# Side-chain swaps in a nanobody against a CheY-like receiver domain

The nanobody (VHH) covered a mostly helical surface, with adjoining loops, on a CheY-like response regulator receiver domain from Anaeromyxobacter. This surface combined charged and polar side chains with leucines, glycines and a tryptophan. All structures and changes in binding described here were predicted by computation, and none was measured.

Target sequence: MAPEPSPLRILVAEDDPAVARLYTAYAQSRGHTVLVAHDGAEAFSAAADQGPDLILLDVAMPKVDGRDALRRLKADPRTQGIPVLVISAHGSDQNLRELMLGLGAWDVMEKPVDLQIAFNKAERLARR

Starting nanobody: EVQLVESGGGLVQPGGSLRLSCAASGFTSDPYIDGWFRQAPGQEREFVAAITSSGSGTDYSDSAEGRFTISRDNAKNTVYLQMNSLKPEDTGVYFCARKPVRSRGFLFDVWGQGTQVTVSS

Predicted complex (target, then binder):
């Protein structure tokens, strides 16, 4: 008997409410619990307080807020172990990708994202 | 093993400029990130700027953006921090640091000894 997918607690950091709702609905349809943060400061606070299994950081690059949030998440002992999947309109730019990975992201994806691919990847990262 | 040595610190008046250098020796497998951090007495070390090993990606703290420029010369295995429009609050010991990209954190493994920058009238 194949095991059921393990439910995850996923933090979605996204300032566009419509996009956040889309990610939330999709995550819930896969059996996950979702926390939503609307900016980098909220994302850090929620991650530190709630301990999610994974963070989806959907930010408009090159905005400083998203990079600052990633640096803070990856420098703090409470949150540094939580995988961060960055979603960005510029996610296929190799220079941006190398920078985001260097700041501690586990992966970077370009918008518009295929939700099936993104959540398959998120689930694999979280099971580590 | 990689070693990092900073130079170029000194005393400068507000509004002045300094160029810091971080000379690296040894080998680091690509890719990696180099960064500049600073620490004032009694304060925690804070991020200033970062650059990818290729030199094509850079990142800055809010306080550095627009005033400081990080760059590298890979032929000389050296990273630079050009600091313009210096303010008294920029005073501190400046450290360069390096981490592999694959370490999956924003915690640096290798640190230099630091170079003092003092901005005062």
């Amino acid at each position: 008997m194949a095991p059921e997918p393990s439910p995850l607690r996923i933090l979605v950091a996204e300032d566009d409410p419509a996009v956040a709702r889309l990610y939330t609905a999709y995550a819930q349809s896969r059996g996950h619990t979702v926390l939503v943060a609307h900016d980098g400061a909220e994302a850090f606070s929620a991650a530190a307080d709630q301990g999610p299994d994974l963070i989806l950081l959907d930010v408009a690059m090159p905005k400083v807020d998203g990079r600052d949030a990633l640096r803070r998440l990856k420098a703090d002992p409470r949150t540094q172990g939580i995988p961060v999947l960055v979603i960005s309109a510029h996610g296929s730019d190799q220079n941006l990708r190398e920078l985001m990975l260097g700041l501690g992201a586990w992966d970077v994806m370009e918008k518009p994202v295929d939700l099936q691919i993104a959540f398959n990847k998120a689930e694999r990262l979280a099971r580590r | 093993e990689v070693q990092l040595v900073e130079s170029g610190g000194g005393l400068v008046q507000p509004g002045g400029s300094l160029r810091l250098s971080c000379a690296a020796s040894g080998f680091t497998s690509d890719p990696y990130i180099d960064g500049w951090f600073r620490q004032a007495p009694g304060q925690e070390r804070e991020f200033v700027a970062a650059i990818t090993s290729s030199g094509s990606g850079t990142d800055y703290s809010d306080s550095a953006e627009g005033r400081f420029t990080i760059s590298r010369d890979n032929a000389k295995n050296t990273v630079y921090l050009q600091m313009n429009s210096l303010k008294p609050e920029d005073t501190g010991v400046y450290f360069c640091a390096r981490k592999p990209v694959r370490s999956r954190g924003f915690l640096f493994d290798v640190w230099g000894q630091g170079t003092q920058v003092t901005v005062s009238s």

Residues were numbered sequentially along each chain, not by an antibody scheme. Every swap was made in the binder, and each variant was compared with the working design, meaning the best design up to that point.

(1) S54Y, in CDR2, was inferior to the starting design by the score. The serine had formed a hydrogen bond with target E98, whereas the tyrosine only grazed that residue. Its ring probably carried the hydroxyl too far out to meet the carboxylate.

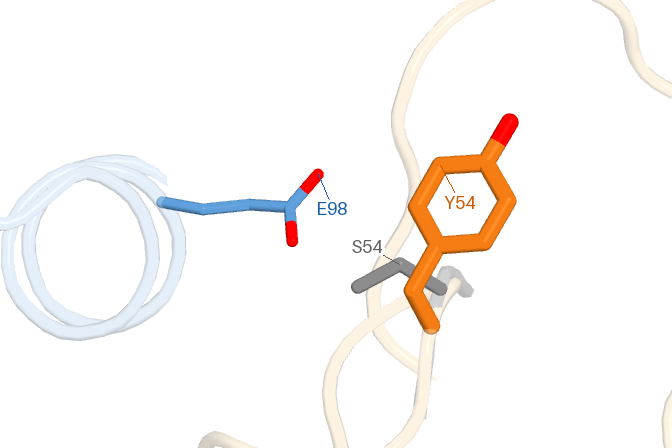
S54Y beside target E98, with the old side chain in gray, the new one in orange and the target in blue. Only one of the repeated predictions is pictured each time, with dashes for its possible hydrogen bonds; the description keeps to bonds found in a majority of the models.

(2) T58L in CDR2 and R104D in CDR3 together gave a far inferior score. Binder T58 had lightly touched target L99, while binder R104 had rested against target W106, near the like charge of target R128. The variant could not be placed reliably on the target. Losing the arginine's contact with the aromatic ring may have outweighed any relief of repulsion, but the two swaps were not separated.

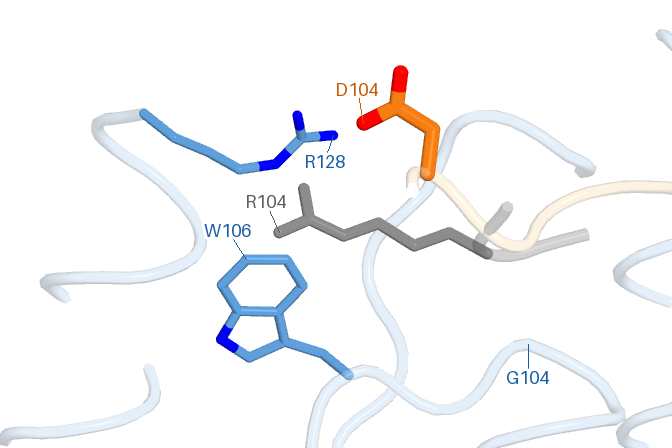
R104D with target G104, W106 and R128.

(3) Pairing G57V in CDR2 with F106M in CDR3 also proved far inferior. Binder G57 had just reached target L99. Binder F106 had lain against target R71, K74 and L103, with a hydrogen bond between its backbone and that of K74. No dependable binding geometry emerged, and the cause could have been the loss of the flat ring, the added bulk at position 57, or both.

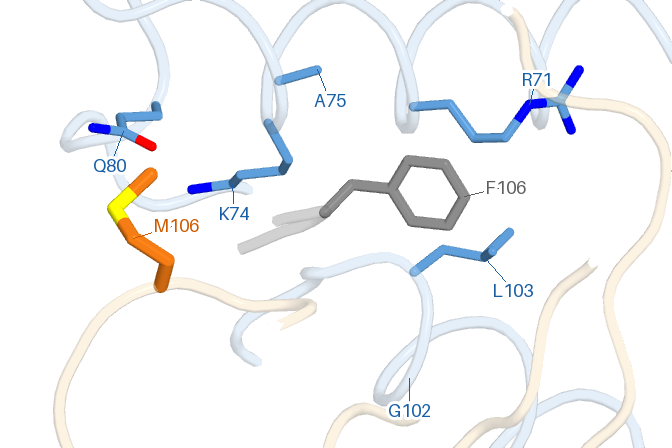
F106M overlaid on the earlier pose, with target R71, K74, A75 and L103.

(4) The CDR3 swaps K99Y and G105I were, as a pair, much inferior by the score. Binder K99 had donated a hydrogen bond to the backbone of target G102, and binder G105 had skimmed target K74 and G102 through G104. The new contacts were uncertain, leaving a lost hydrogen bond and crowding by isoleucine as possible explanations.

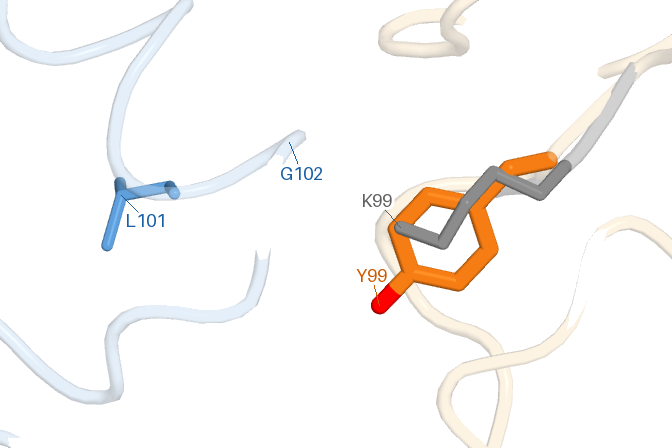
K99Y overlaid on the earlier pose, near target L101 and G102.

(5) With T52H in CDR2, the score was far inferior. The threonine had sat against target E98 and L99 on a helix, and the variant had no trustworthy placement. An imidazole ring may have been too broad for that space.

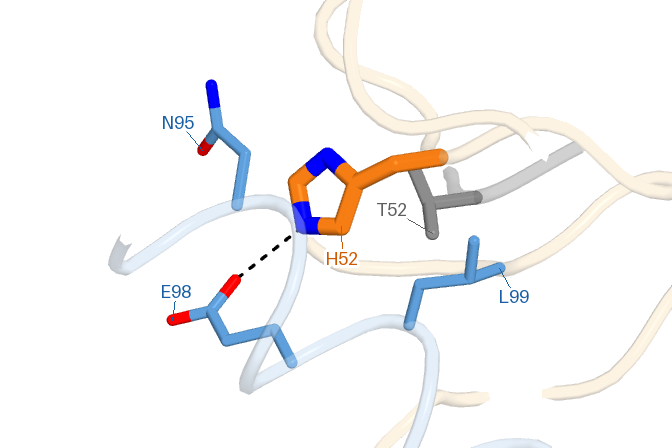
T52H with target N95, E98 and L99.

(6) T52K was likewise inferior by a wide margin. Lysine could in principle pair with target E98, but no reliable complex was predicted. Its long, charged chain was presumably a poor substitute for threonine's compact fit against that glutamate and target L99.

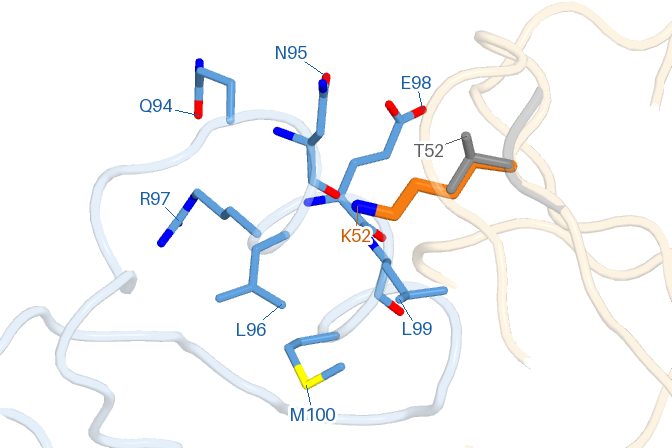
T52K overlaid on the earlier pose, along target Q94 through M100.

(7) K99T, made alone in CDR3, scored as far inferior. The binder's position became uncertain, and threonine was probably too short to reproduce the lysine's hydrogen bond to the target G102 backbone. Together with variant 4, this suggested a need for lysine's flexible reach and terminal amine.

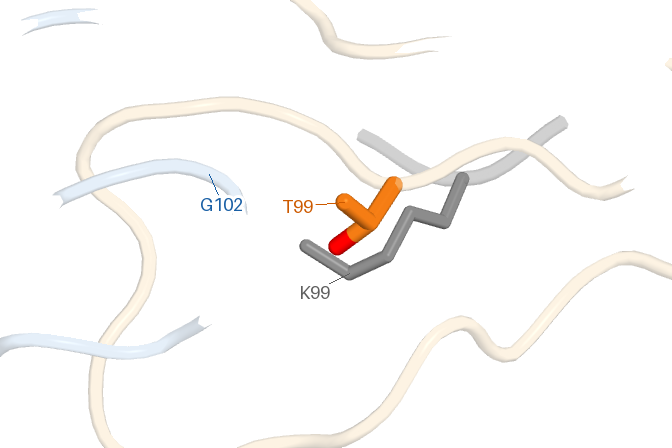
K99T beside target G102.

(8) The single CDR3 swap F106V produced a greatly inferior score. No convincing arrangement replaced the phenylalanine's contacts with target R71, K74 and L103. Since valine is also hydrophobic, the site appeared to depend on the ring's size and shape, in keeping with variant 3.

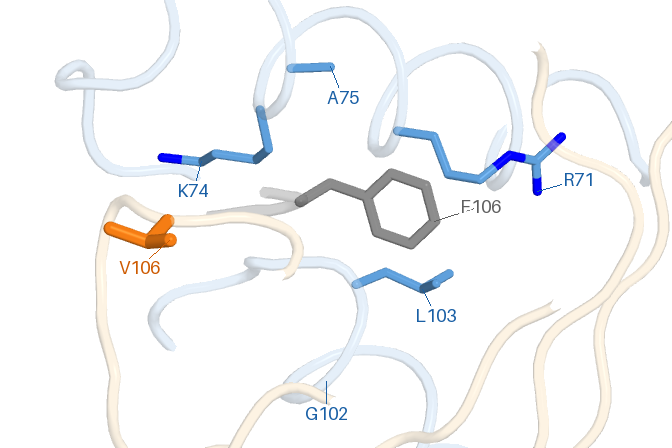
F106V overlaid on the earlier pose, with target R71, K74, A75 and L103.

(9) T52R in CDR2 was far inferior by the score, so the starting sequence remained the working design. Arginine's contacts could not be assigned with confidence. As with lysine, a charge complementary to target E98 apparently did not compensate for losing threonine's close fit against target E98 and L99.

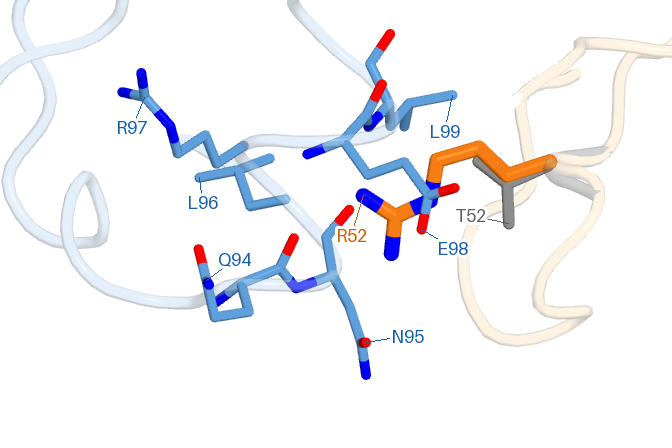
T52R overlaid on the earlier pose, along target Q94 through L99.

(10) L107I in CDR3 was superior by the score and entered the working design. Leucine had pressed against target A75, whereas isoleucine made only glancing contact with target K74, A75 and Q80. The swap kept the hydrophobic character and moved the branch nearer the backbone, but the contacts did not explain the gain.

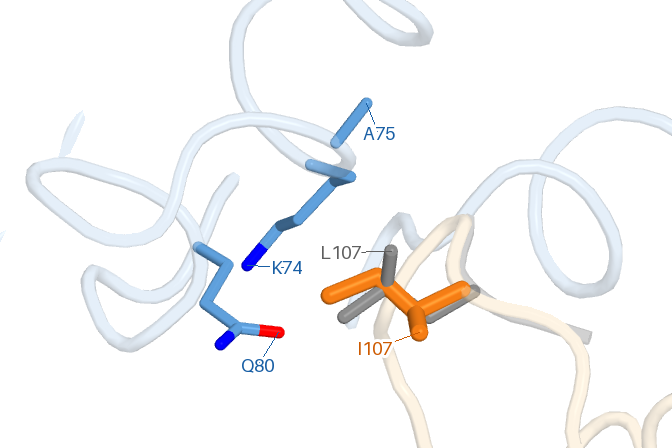
L107I with target K74, A75 and Q80.

(11) Combining T52D in CDR2 with V101T in CDR3 gave a variant far inferior to the new working design. Binder T52 had contacted target E98 and L99, and binder V101 had covered target L101 and G102. The variant lacked a reliable orientation. Aspartate may have repelled the glutamate, or threonine's hydroxyl may have disturbed a nonpolar contact, but neither effect was isolated.

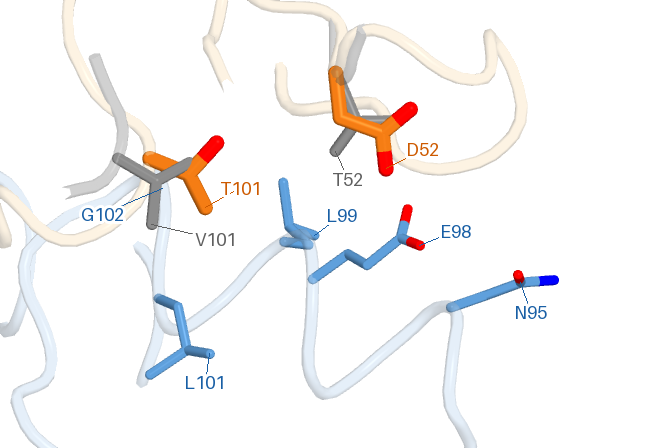
T52D and V101T overlaid on the earlier pose, with target E98, L99, L101 and G102.

(12) V101N with R104M, both in CDR3, was much inferior by the score. Valine's packing against target L101 and G102 gave way to faint asparagine contacts with those residues and target E98. Methionine lost the arginine's contact with target W106 and merely brushed target K74 and G104. Packing thus loosened at both positions, and either could have accounted for the decline.

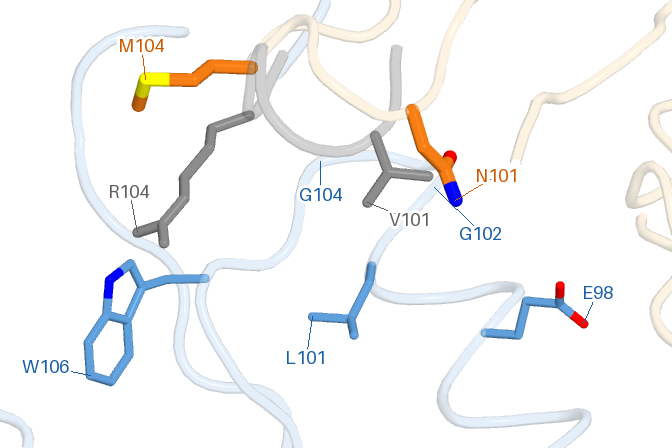
V101N and R104M with target E98, L101, G102, G104 and W106.

(13) For T52N in CDR2, the score was again far inferior, and the variant could not be positioned with confidence. Asparagine is neutral, polar and only a little larger than threonine. Its result suggested that the space beside target E98 and L99 favored threonine's particular short, branched shape, which all the tested replacements lacked.

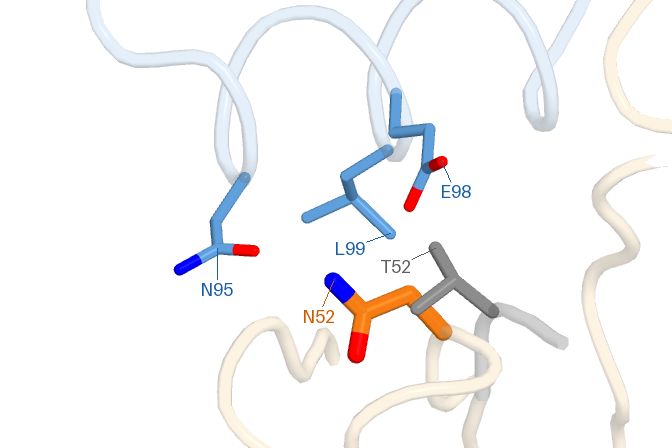
T52N with target N95, E98 and L99.

(14) S56Y in CDR2 gave a superior score and was carried forward with L107I. Serine had formed hydrogen bonds with target N95 and E98, and tyrosine gave these up while still lying against N95. Elsewhere, binder V101 gained contact with target E98, and binder R102 came near the like charge of target R97. The broad ring and the added packing may have outweighed the polar costs.

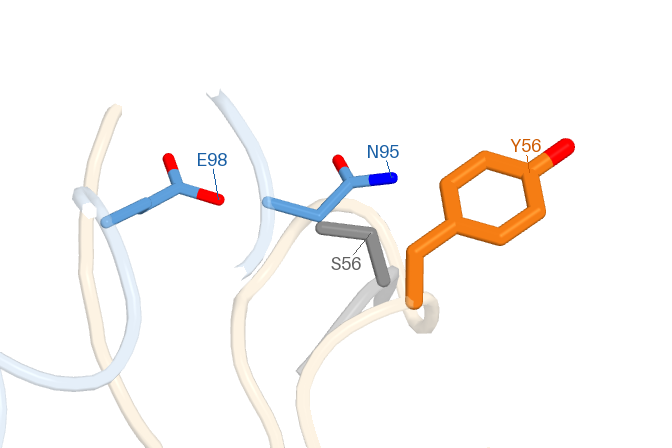
S56Y with target N95 and E98.

(15) R104W and F106Q, introduced together in CDR3, were inferior by a large margin. In the working design, binder R104 had met target W106, and binder F106 had spanned target R71, K74, A75 and L103. No dependable complex was obtained. Exchanging phenylalanine for a polar amide was a plausible cause given variant 8, although the tryptophan could also have contributed.

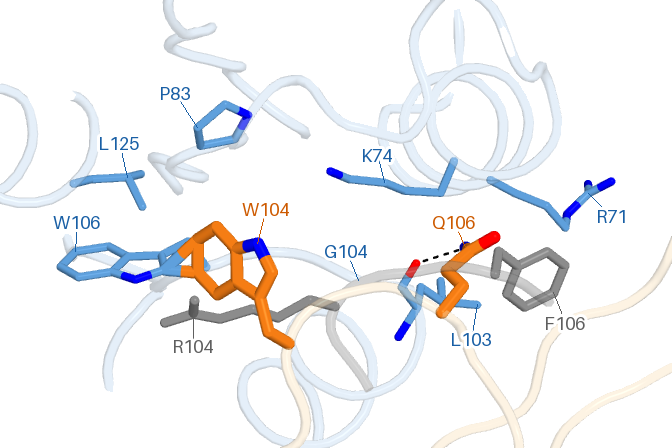
R104W and F106Q with target R71, K74, L103 and W106.

(16) V101L and G105T, both in CDR3, were jointly superior by the score and were retained. Binder residue 101 kept its packing against target E98 and G102 but no longer packed against target L101. Binder T105 preserved the glycine's light contacts and added one with target Q80, while binder T52 gained a hydrogen bond to target E98. A small resettling of the interface may have helped, but neither swap could be credited alone.

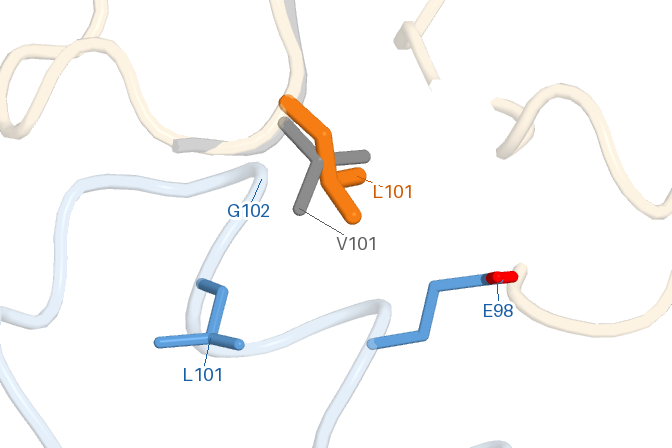
V101L with target E98, L101 and G102.

Variant 16 was the best design overall, carrying S56Y, V101L, G105T and L107I. It was far superior to the start by the score, and its interface was predicted with confidence.

Final nanobody: EVQLVESGGGLVQPGGSLRLSCAASGFTSDPYIDGWFRQAPGQEREFVAAITSSGYGTDYSDSAEGRFTISRDNAKNTVYLQMNSLKPEDTGVYFCARKPLRSRTFIFDVWGQGTQVTVSS

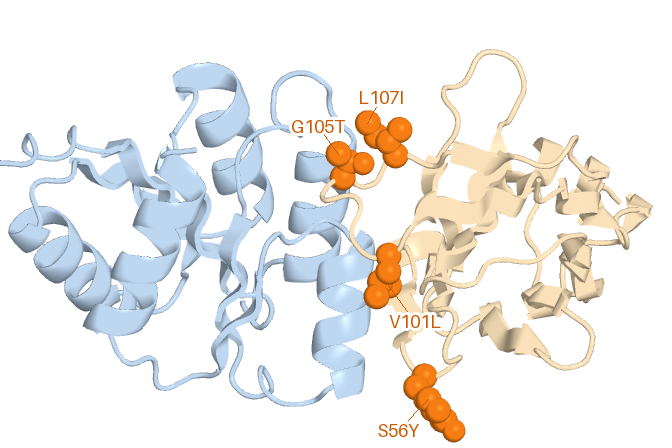
The final complex, with the target in pale blue, the binder in pale orange and the side chains that differ from the start as orange spheres.

On this target, the predictions most clearly favored keeping three binder residues: a compact threonine at 52 against target E98 and L99, a lysine at 99 reaching the target G102 backbone, and a phenylalanine at 106 across target R71, K74, A75 and L103. They also preferred serine to tyrosine at binder position 54, where it bonded to target E98. Binder R104 stayed against target W106, though it was tested only in paired swaps. Binder D59 formed salt bridges with target R67 and R71, and binder I33 and F47 contacted target G102 and R71, respectively, but these three were never varied.

Around that core, predicted binding benefited from an aromatic side chain at binder position 56, isoleucine at 107, and leucine at 101 together with threonine at 105. The predictions disfavored larger or charged residues at 52, shortening the lysine at 99, and removing the ring at 106. Polar residues at 101 also appeared unfavorable, although that evidence came only from paired swaps.